The binder covered one face of a bacterial BON domain-containing protein, made up of β-strands, their neighbouring loops and the start of the N-terminal helix. All structures and effects on binding described here were computed, and none was measured.

Target sequence: MSQKDDDRAIAKTARGAMARSSLDISELNIVCVGGFIDLQGKVRAPRGGAGTVSVKREFEQIKVLVRSVRGVKDVRGDRVILIEAS

Starting binder sequence: SETLDDIINRMLEEAQDADTLDENVVVLVKTHKKMKAYAKDHPEDRKEYLNVMKGLLVRFRKVKKLKPKIKASIEKTLAEINKDLAEVKAAEQ

Predicted complex (target, then binder):
Amino acid sequence: MSQKDDDRAIAKTARGAMARSSLDISELNIVCVGGFIDLQGKVRAPRGGAGTVSVKREFEQIKVLVRSVRGVKDVRGDRVILIEAS
Amino acid sequence: SETLDDIINRMLEEAQDADTLDENVVVLVKTHKKMKAYAKDHPEDRKEYLNVMKGLLVRFRKVKKLKPKIKASIEKTLAEINKDLAEVKAAEQ
């Protein structure tokens, strides 16, 4: 199995795990290279939800979850723009 | 116009599509050269792009199953990046 197939499977699993979150990740890009996950783009508060969710806190929990996915060596999301509810 | 984030995104997606770990690194090293050209037109982004490329390449230093030529390329490229970062730091004084 090629490295590309491994990385795409890891990224797909990570995307599935992140999709269970209440956060709006429609503008979030997830890329896996050599088992390293890089997150880029934007993450927003839940659509139609109450404005009580801390996007920053929830995103840190998401990164922890993604780090536990089989094959993930590390997760970086330092360039992700976090947009809190008003 | 194309932003630093757009370039990084495209580079990571190309690297993800590579068939081997050695090819992942080749894409990253190739992108460093392209970003040097970008930085000439966007000097305000130079420090940020250098830090991004450093972070991406440092992760591969611990990967055991890279060919010796690829390992050498990582070290050479990191040395160039660190030299350029030292220049940036000196200019900020």

On the target, hydrophobic Val31, Val33 and Phe36 lay beside polar Asp38 and Gln40. Gln3, Lys4, Asp7 and Arg8 bordered one side of this surface, and Arg76 and Arg79 another. The starting binder, which served as the first lead, approached it with three helices and their adjoining loops.

## Design 1: N24Q

Binder Asn24, in helix 2, lay against target Val33 and hydrogen-bonded to the Gly34 backbone. Changing it to glutamine greatly increased predicted affinity, and this design became the current lead. Gln24 kept those contacts and added a hydrogen bond to target Asp7. The extra methylene probably let the amide bridge the target's helix and loop.

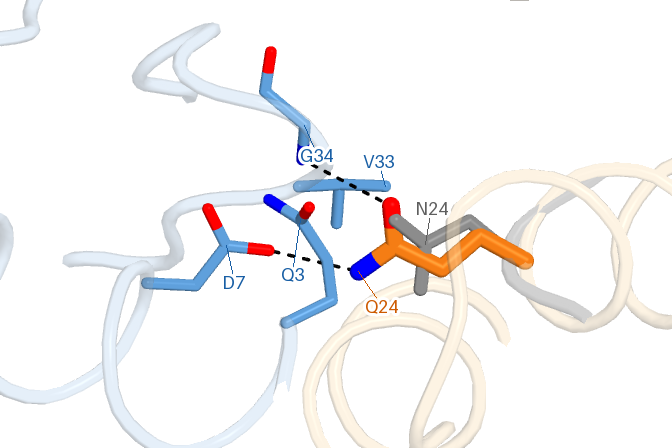
N24Q beside target Gln3, Asp7, Val33 and Gly34, with the old side chain gray, the new one orange and target residues blue. The close-ups each come from a single predicted structure, whose polar contacts are dashed; only those that persist from model to model count as bonds in the text.

## Design 2: Q16A and V52F

In helix 1, Gln16 contacted target Arg8 and Val31 and hydrogen-bonded to the Cys32 backbone; in helix 3, Val52 only grazed target Arg79. With Q16A and V52F, the binder was predicted to bind more tightly, and both changes were carried forward. Ala16 made only marginal contact, whereas Phe52 rested against Arg79. Binder Arg59 also gained a hydrogen bond to the target Ile37 backbone. Covering the arginine may have helped, but the paired changes could not be credited separately.

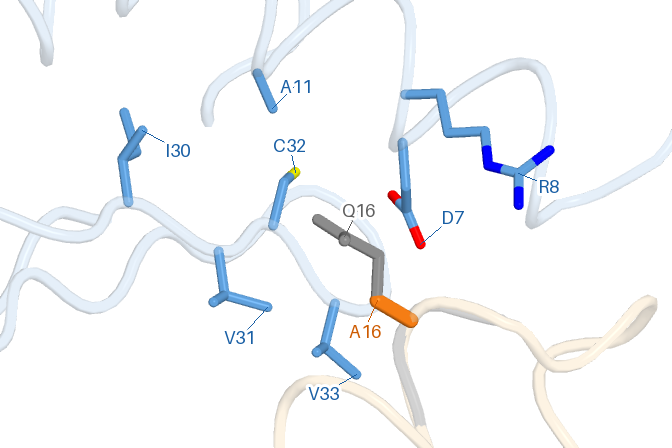
Q16A with target Asp7, Arg8, Ala11 and Ile30 to Val33.

## Design 3: D5E and E48G

These changes altered Asp5 in helix 1 and Glu48 in helix 3, each of which formed a salt bridge with target Arg79. Predicted affinity was essentially unchanged, and the current lead stayed. Glu5 kept its salt bridge and lay along the arginine, while Gly48 offered almost no contact. The acid at position 48 appeared dispensable, at least with glutamate at position 5.

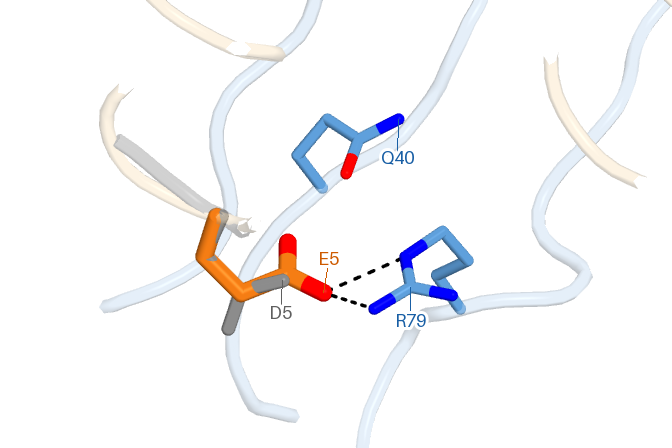
D5E with target Gln40 and Arg79.

## Design 4: V63W

Val63, in the loop after helix 3, touched target Phe36. Tryptophan in its place left predicted affinity about the same and was not adopted. Trp63 reached target Gly34, Phe36 and Lys73 and hydrogen-bonded to the Gly34 backbone. However, binder Leu12 lost contact with target Val31 and Gln40, and Glu48 lost its salt bridge, so gains and losses may have cancelled.

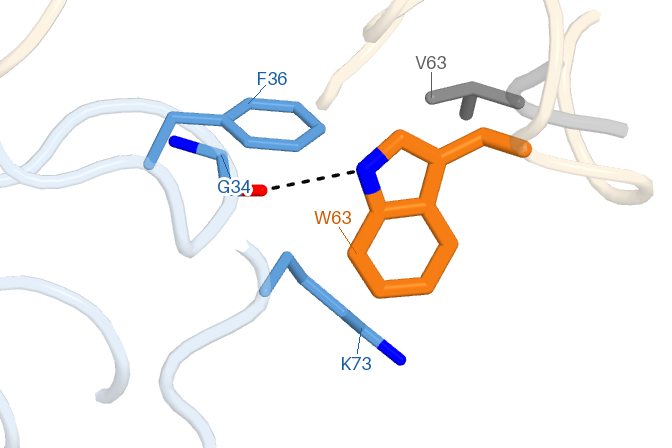
V63W with target Gly34, Phe36 and Lys73.

## Design 5: L56W

Leu56, in helix 3, made only glancing contact with target Asp38 and Arg76. Predicted affinity increased when it was changed to tryptophan, giving a new lead. Trp56 lay across target Val33, Phe36 and Asp38. The broad indole probably covered hydrophobic surface that leucine could not reach, outweighing the loss of the salt bridge between binder Arg59 and target Asp38.

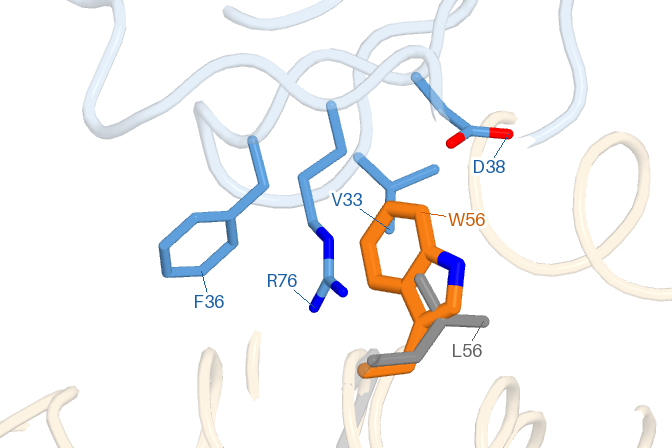
L56W with target Val33, Phe36, Asp38 and Arg76.

## Design 6: A15E and D19M

Ala15, in helix 1, sat against target Val33. Asp19, in the following loop, formed a backbone hydrogen bond with target Gln3 and a salt bridge with Lys4. Together, A15E and D19M sharply decreased predicted affinity and were discarded. No reliable arrangement of the complex emerged. Glutamate may have crowded a hydrophobic spot, and methionine could not pair with a lysine's charge; either might have been responsible.

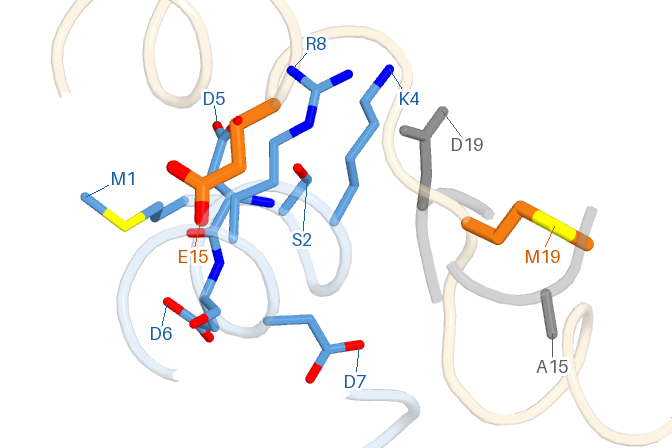
D19M and A15E superimposed on the earlier design's position, with target Met1, Ser2 and Lys4 to Arg8.

## Design 7: D17E

Asp17, at the end of helix 1, formed a salt bridge with target Lys4 in the current lead. Lengthening it to glutamate had no appreciable effect on predicted affinity, and aspartate was retained. Glu17 made the same salt bridge, suggesting that the flexible lysine accommodated either length.

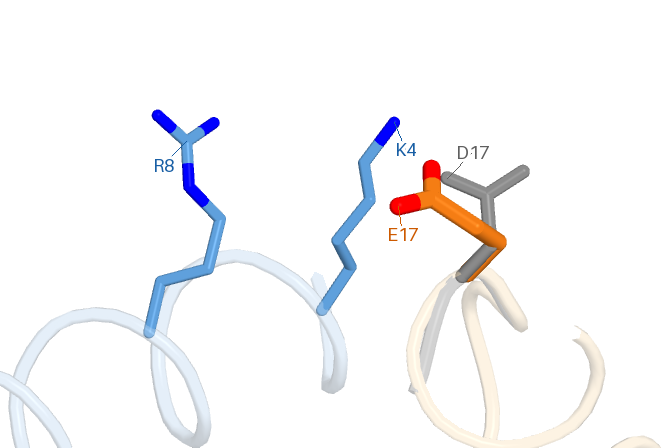
D17E with target Lys4 and Arg8.

## Design 8: L12V

Leu12, in helix 1, contacted target Val31. A design with valine there was predicted to bind about as tightly and did not replace the current lead. Val12 still met Val31, and binder Arg59 regained its salt bridge with target Asp38. In this setting, a smaller hydrophobic side chain seemed to serve as well as leucine.

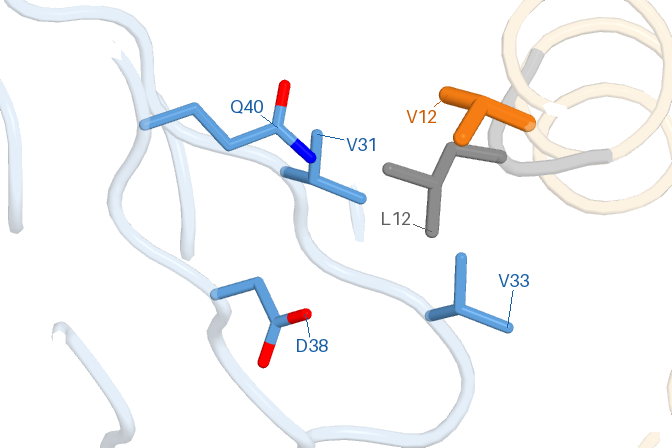
L12V with target Val31, Val33, Asp38 and Gln40.

## Design 9: F52L

This change put leucine in place of Phe52, which rested on target Arg79. Predicted affinity held steady, and phenylalanine stayed. Leu52 scarcely reached the arginine, while the salt bridge from binder Arg59 to target Asp38 returned. The ring therefore seemed inessential, which cautioned against attributing the gain in design 2 to its contact alone.

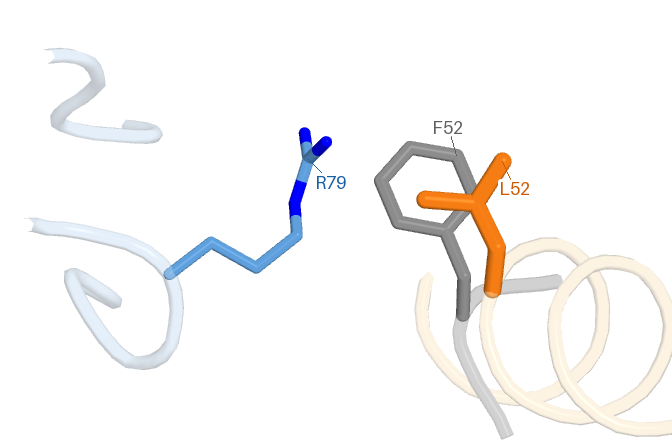
F52L with target Arg79.

## Design 10: E48N and F60K

Both changes fell in helix 3, where Glu48 paired with target Arg79 and Phe60 lay against target Val33 and Phe36. The design was predicted to bind far more weakly and was set aside. Its placement on the target was too uncertain to assign contacts. Because design 3 had tolerated losing Glu48, the likelier cause was F60K, which brought a charge to a hydrophobic patch, although it was not tested alone.

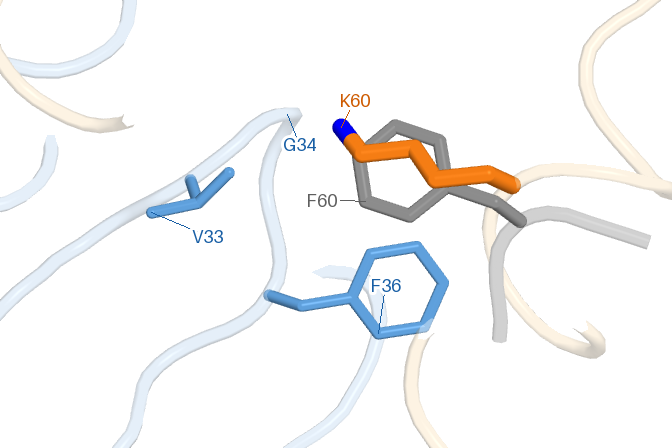
F60K with target Val33, Gly34 and Phe36.

## Design 11: Q24Y and F52W

Larger aromatic residues replaced Gln24, which hydrogen-bonded to target Asp7 and the Gly34 backbone, and Phe52, which touched target Arg79. A large decrease in predicted affinity followed, and neither change was kept. The modelling gave no dependable complex. Tyrosine may have been too bulky and rigid to reproduce the glutamine's bonds, but a poor fit of Trp52 could not be excluded.

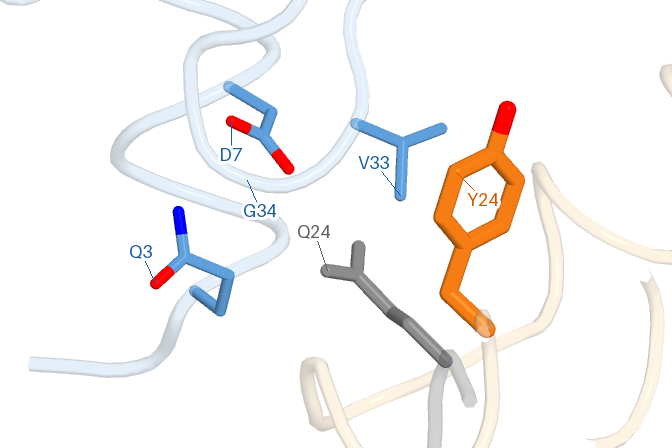
Q24Y with target Gln3, Asp7, Val33 and Gly34.

## Design 12: V63T

Threonine, similar in shape to valine but polar, replaced loop residue Val63 next to target Phe36. Predicted affinity decreased, so valine remained. Thr63 only brushed target Phe36 and Lys73, and other contacts were lost, including that of binder Leu12 with target Val31. Since tryptophan had been tolerated here, nonpolar surface against Phe36 appeared to matter more than size.

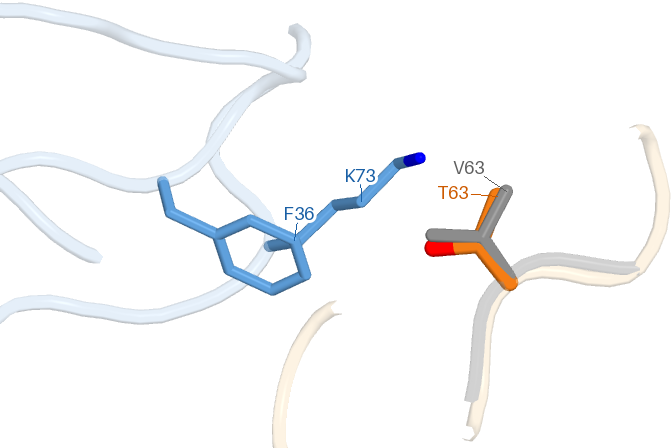
V63T with target Phe36 and Lys73.

## Design 13: L12Y and A15G

These changes affected successive turns of helix 1, where Leu12 touched target Val31 and Ala15 touched target Val33. The resulting binder was predicted to bind more tightly and became the current lead. Tyr12 extended over target Val31, Asp38 and Gln40 and hydrogen-bonded to Asp38, while Gly15 made little contact. New hydrogen bonds also linked binder Asn9, Gly55 and Trp56 to target Gln40, Arg76 and Asp38, respectively. A ring with a hydroxyl plausibly suited this boundary between hydrophobic and polar surface, though the comparison did not separate the two changes.

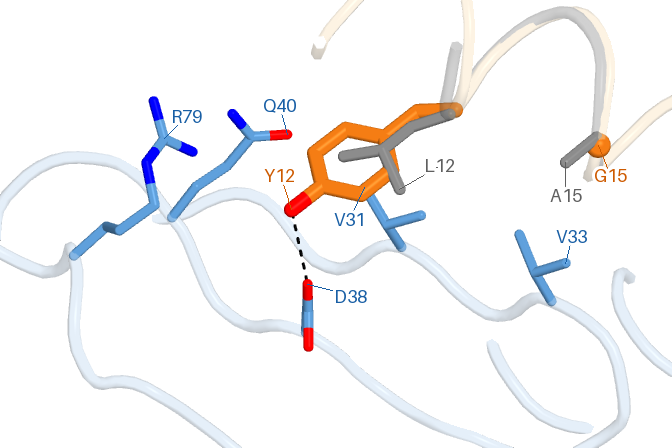
L12Y and A15G with target Val31, Val33, Asp38, Gln40 and Arg79.

## Design 14: D19Y and Q24M

Loop residue Asp19 engaged target Ser2, Gln3 and Lys4, and Gln24 in helix 2 bonded to target Asp7 and Gly34. Changing them to tyrosine and methionine, respectively, lowered predicted affinity substantially, and the current lead stood. Tyr19 only skimmed the target's N-terminal residues, with no salt bridge or backbone hydrogen bond. Met24 touched target Gln3, Val33 and Gly34 without hydrogen bonding. Nonpolar contact apparently could not replace these polar interactions, although each change's share was unknown.

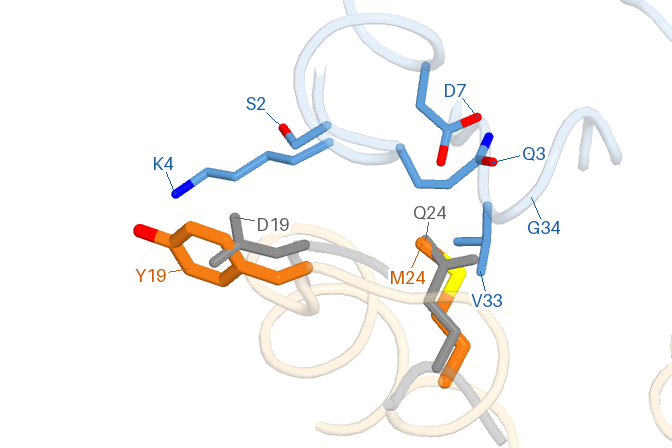
Q24M and D19Y with target Ser2, Gln3, Lys4, Asp7, Val33 and Gly34.

## Design 15: Y12T

Tyr12, which spanned target Val31, Asp38 and Gln40, was changed to threonine. This design was predicted to bind much more weakly and was dropped. Thr12 reached only Val31, the bond from binder Asn9 to target Gln40 disappeared, and binder Ile8 and Phe52 lost contact with target Arg79. Threonine's hydroxyl was probably too close to the backbone to reach Asp38, and with glycine at position 15, helix 1 had little else to cover the strands.

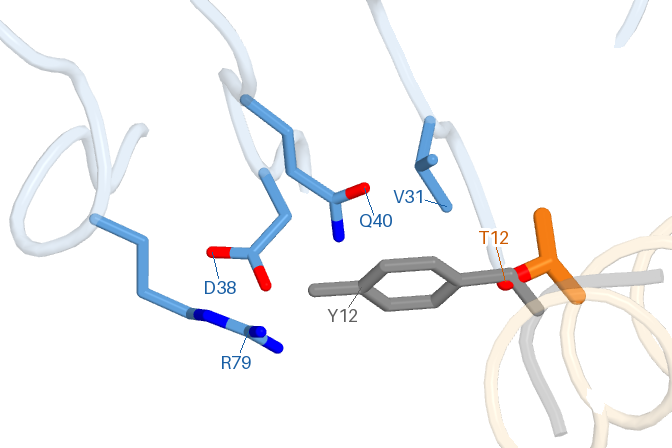
Y12T with target Val31, Asp38, Gln40 and Arg79.

## Design 16: D5V and G15D

In helix 1, Asp5 formed a salt bridge with target Arg79, and Gly15 lay just within reach of target Val33. Predicted affinity fell steeply with D5V and G15D, and neither was carried forward. No credible binding mode was found. As in design 6, an acid had been placed beside hydrophobic Val33, a plausible common cause, but each design had also removed a salt-bridging residue.

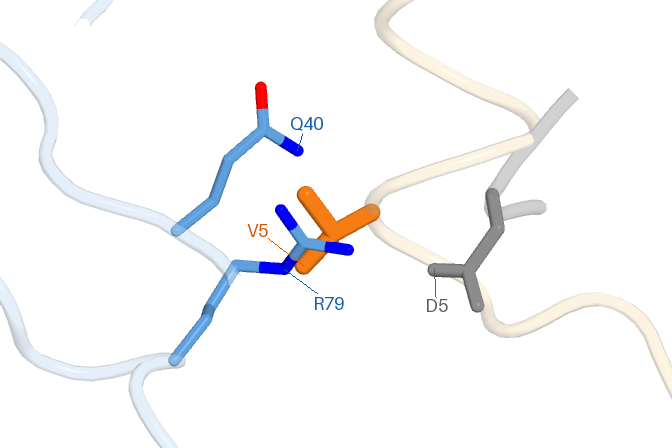
D5V superimposed on the earlier design's position, with target Gln40 and Arg79.

## Design 17: D17N

In the current lead, Asp17 of helix 1 paired with target Arg8. Its neutral counterpart, asparagine, made little difference to predicted affinity and was not adopted. Asn17 hydrogen-bonded to Arg8 and touched target Lys4. Together with design 7, this suggested that a polar side chain sufficed at this edge, with or without a charge.

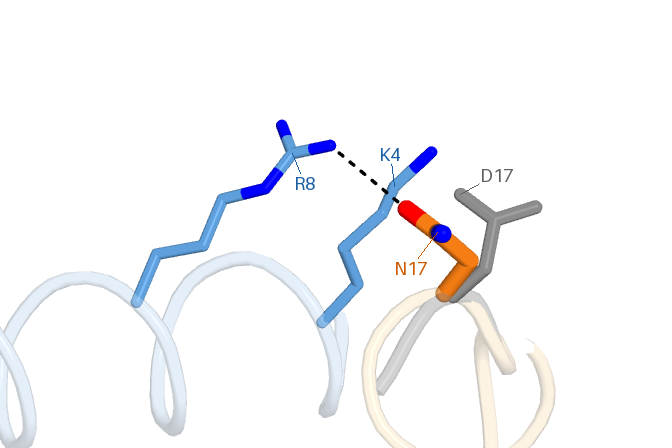
D17N with target Lys4 and Arg8.

## Design 18: Y12V

Valine replaced Tyr12, the helix 1 residue that covered target Val31 and hydrogen-bonded to Asp38. Predicted affinity decreased markedly, and tyrosine was retained. The complex could not be modelled with confidence. Valine had been tolerated in design 8, which differed from this design only in having alanine at position 15. Gly15 thus seemed to depend on Tyr12, perhaps because small residues at both positions left target Val31 and Val33 poorly covered, or because glycine made the helix less stable.

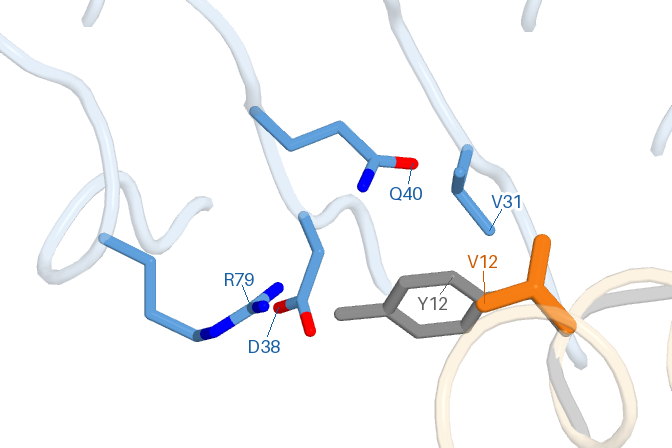
Y12V superimposed on the earlier design's position, with target Val31, Asp38, Gln40 and Arg79.

## Design 19: F60Y

Phe60, in helix 3, contacted target Val33, Gly34 and Phe36. Adding a hydroxyl through F60Y left predicted affinity much as it was, and the current lead was kept. Tyr60 touched only Phe36 and formed no hydrogen bond to the target. Keeping a ring against Phe36 was apparently enough, and the hydroxyl brought no evident benefit.

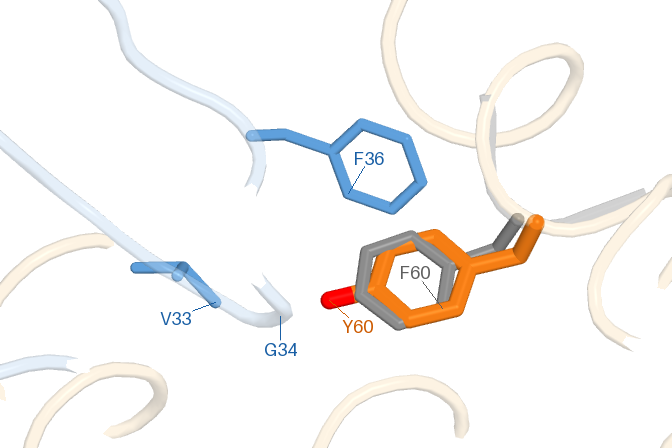
F60Y with target Val33, Gly34 and Phe36.

## The final design and the target's preferences

Design 13 was the best overall, carrying L12Y, A15G, Q16A, N24Q, V52F and L56W. It was predicted to bind far more tightly than the starting binder, and its interface was modelled with confidence.

Final binder sequence: SETLDDIINRMYEEGADADTLDEQVVVLVKTHKKMKAYAKDHPEDRKEYLNFMKGWLVRFRKVKKLKPKIKASIEKTLAEINKDLAEVKAAEQ

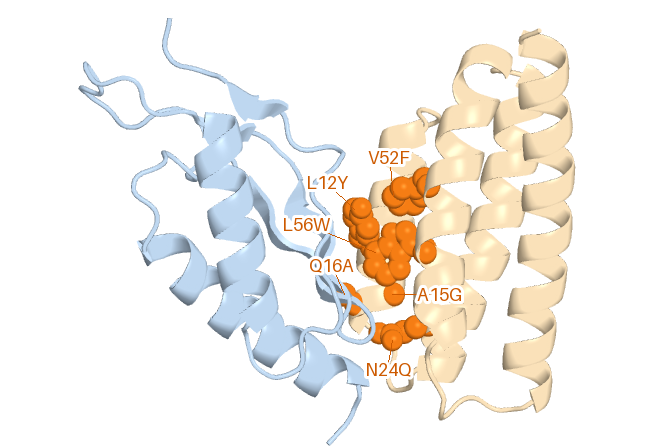
The whole final complex, with the target pale blue, the binder pale orange and side chains that differ from the start as orange spheres.

The predictions favored aromatic cover for the target's strands. Binder Trp56 lay over target Val33 and Phe36, and Tyr12 over Val31, each also hydrogen-bonding to target Asp38. Binder position 60 accepted phenylalanine or tyrosine against target Phe36, and position 63 accepted valine or tryptophan there.

Around this core, the predictions favored polar side chains with the right reach, most clearly binder Gln24 between target Asp7 and Gly34. Every lead also kept binder Asp19 at target Lys4 and Asp5 at target Arg79, though neither was changed alone. Binder Arg59 paired with target Asp38 and Asp74 in the final design but was never varied. Positions 17, 48 and 52 were more forgiving, tolerating some changes of charge or size.

The predictions disfavored threonine at binder position 63 and a small residue at position 12 when position 15 was glycine. On the less certain evidence of paired changes, they also argued against acids at position 15, lysine at position 60, and hydrophobic or aromatic replacements for Asp19 and Gln24.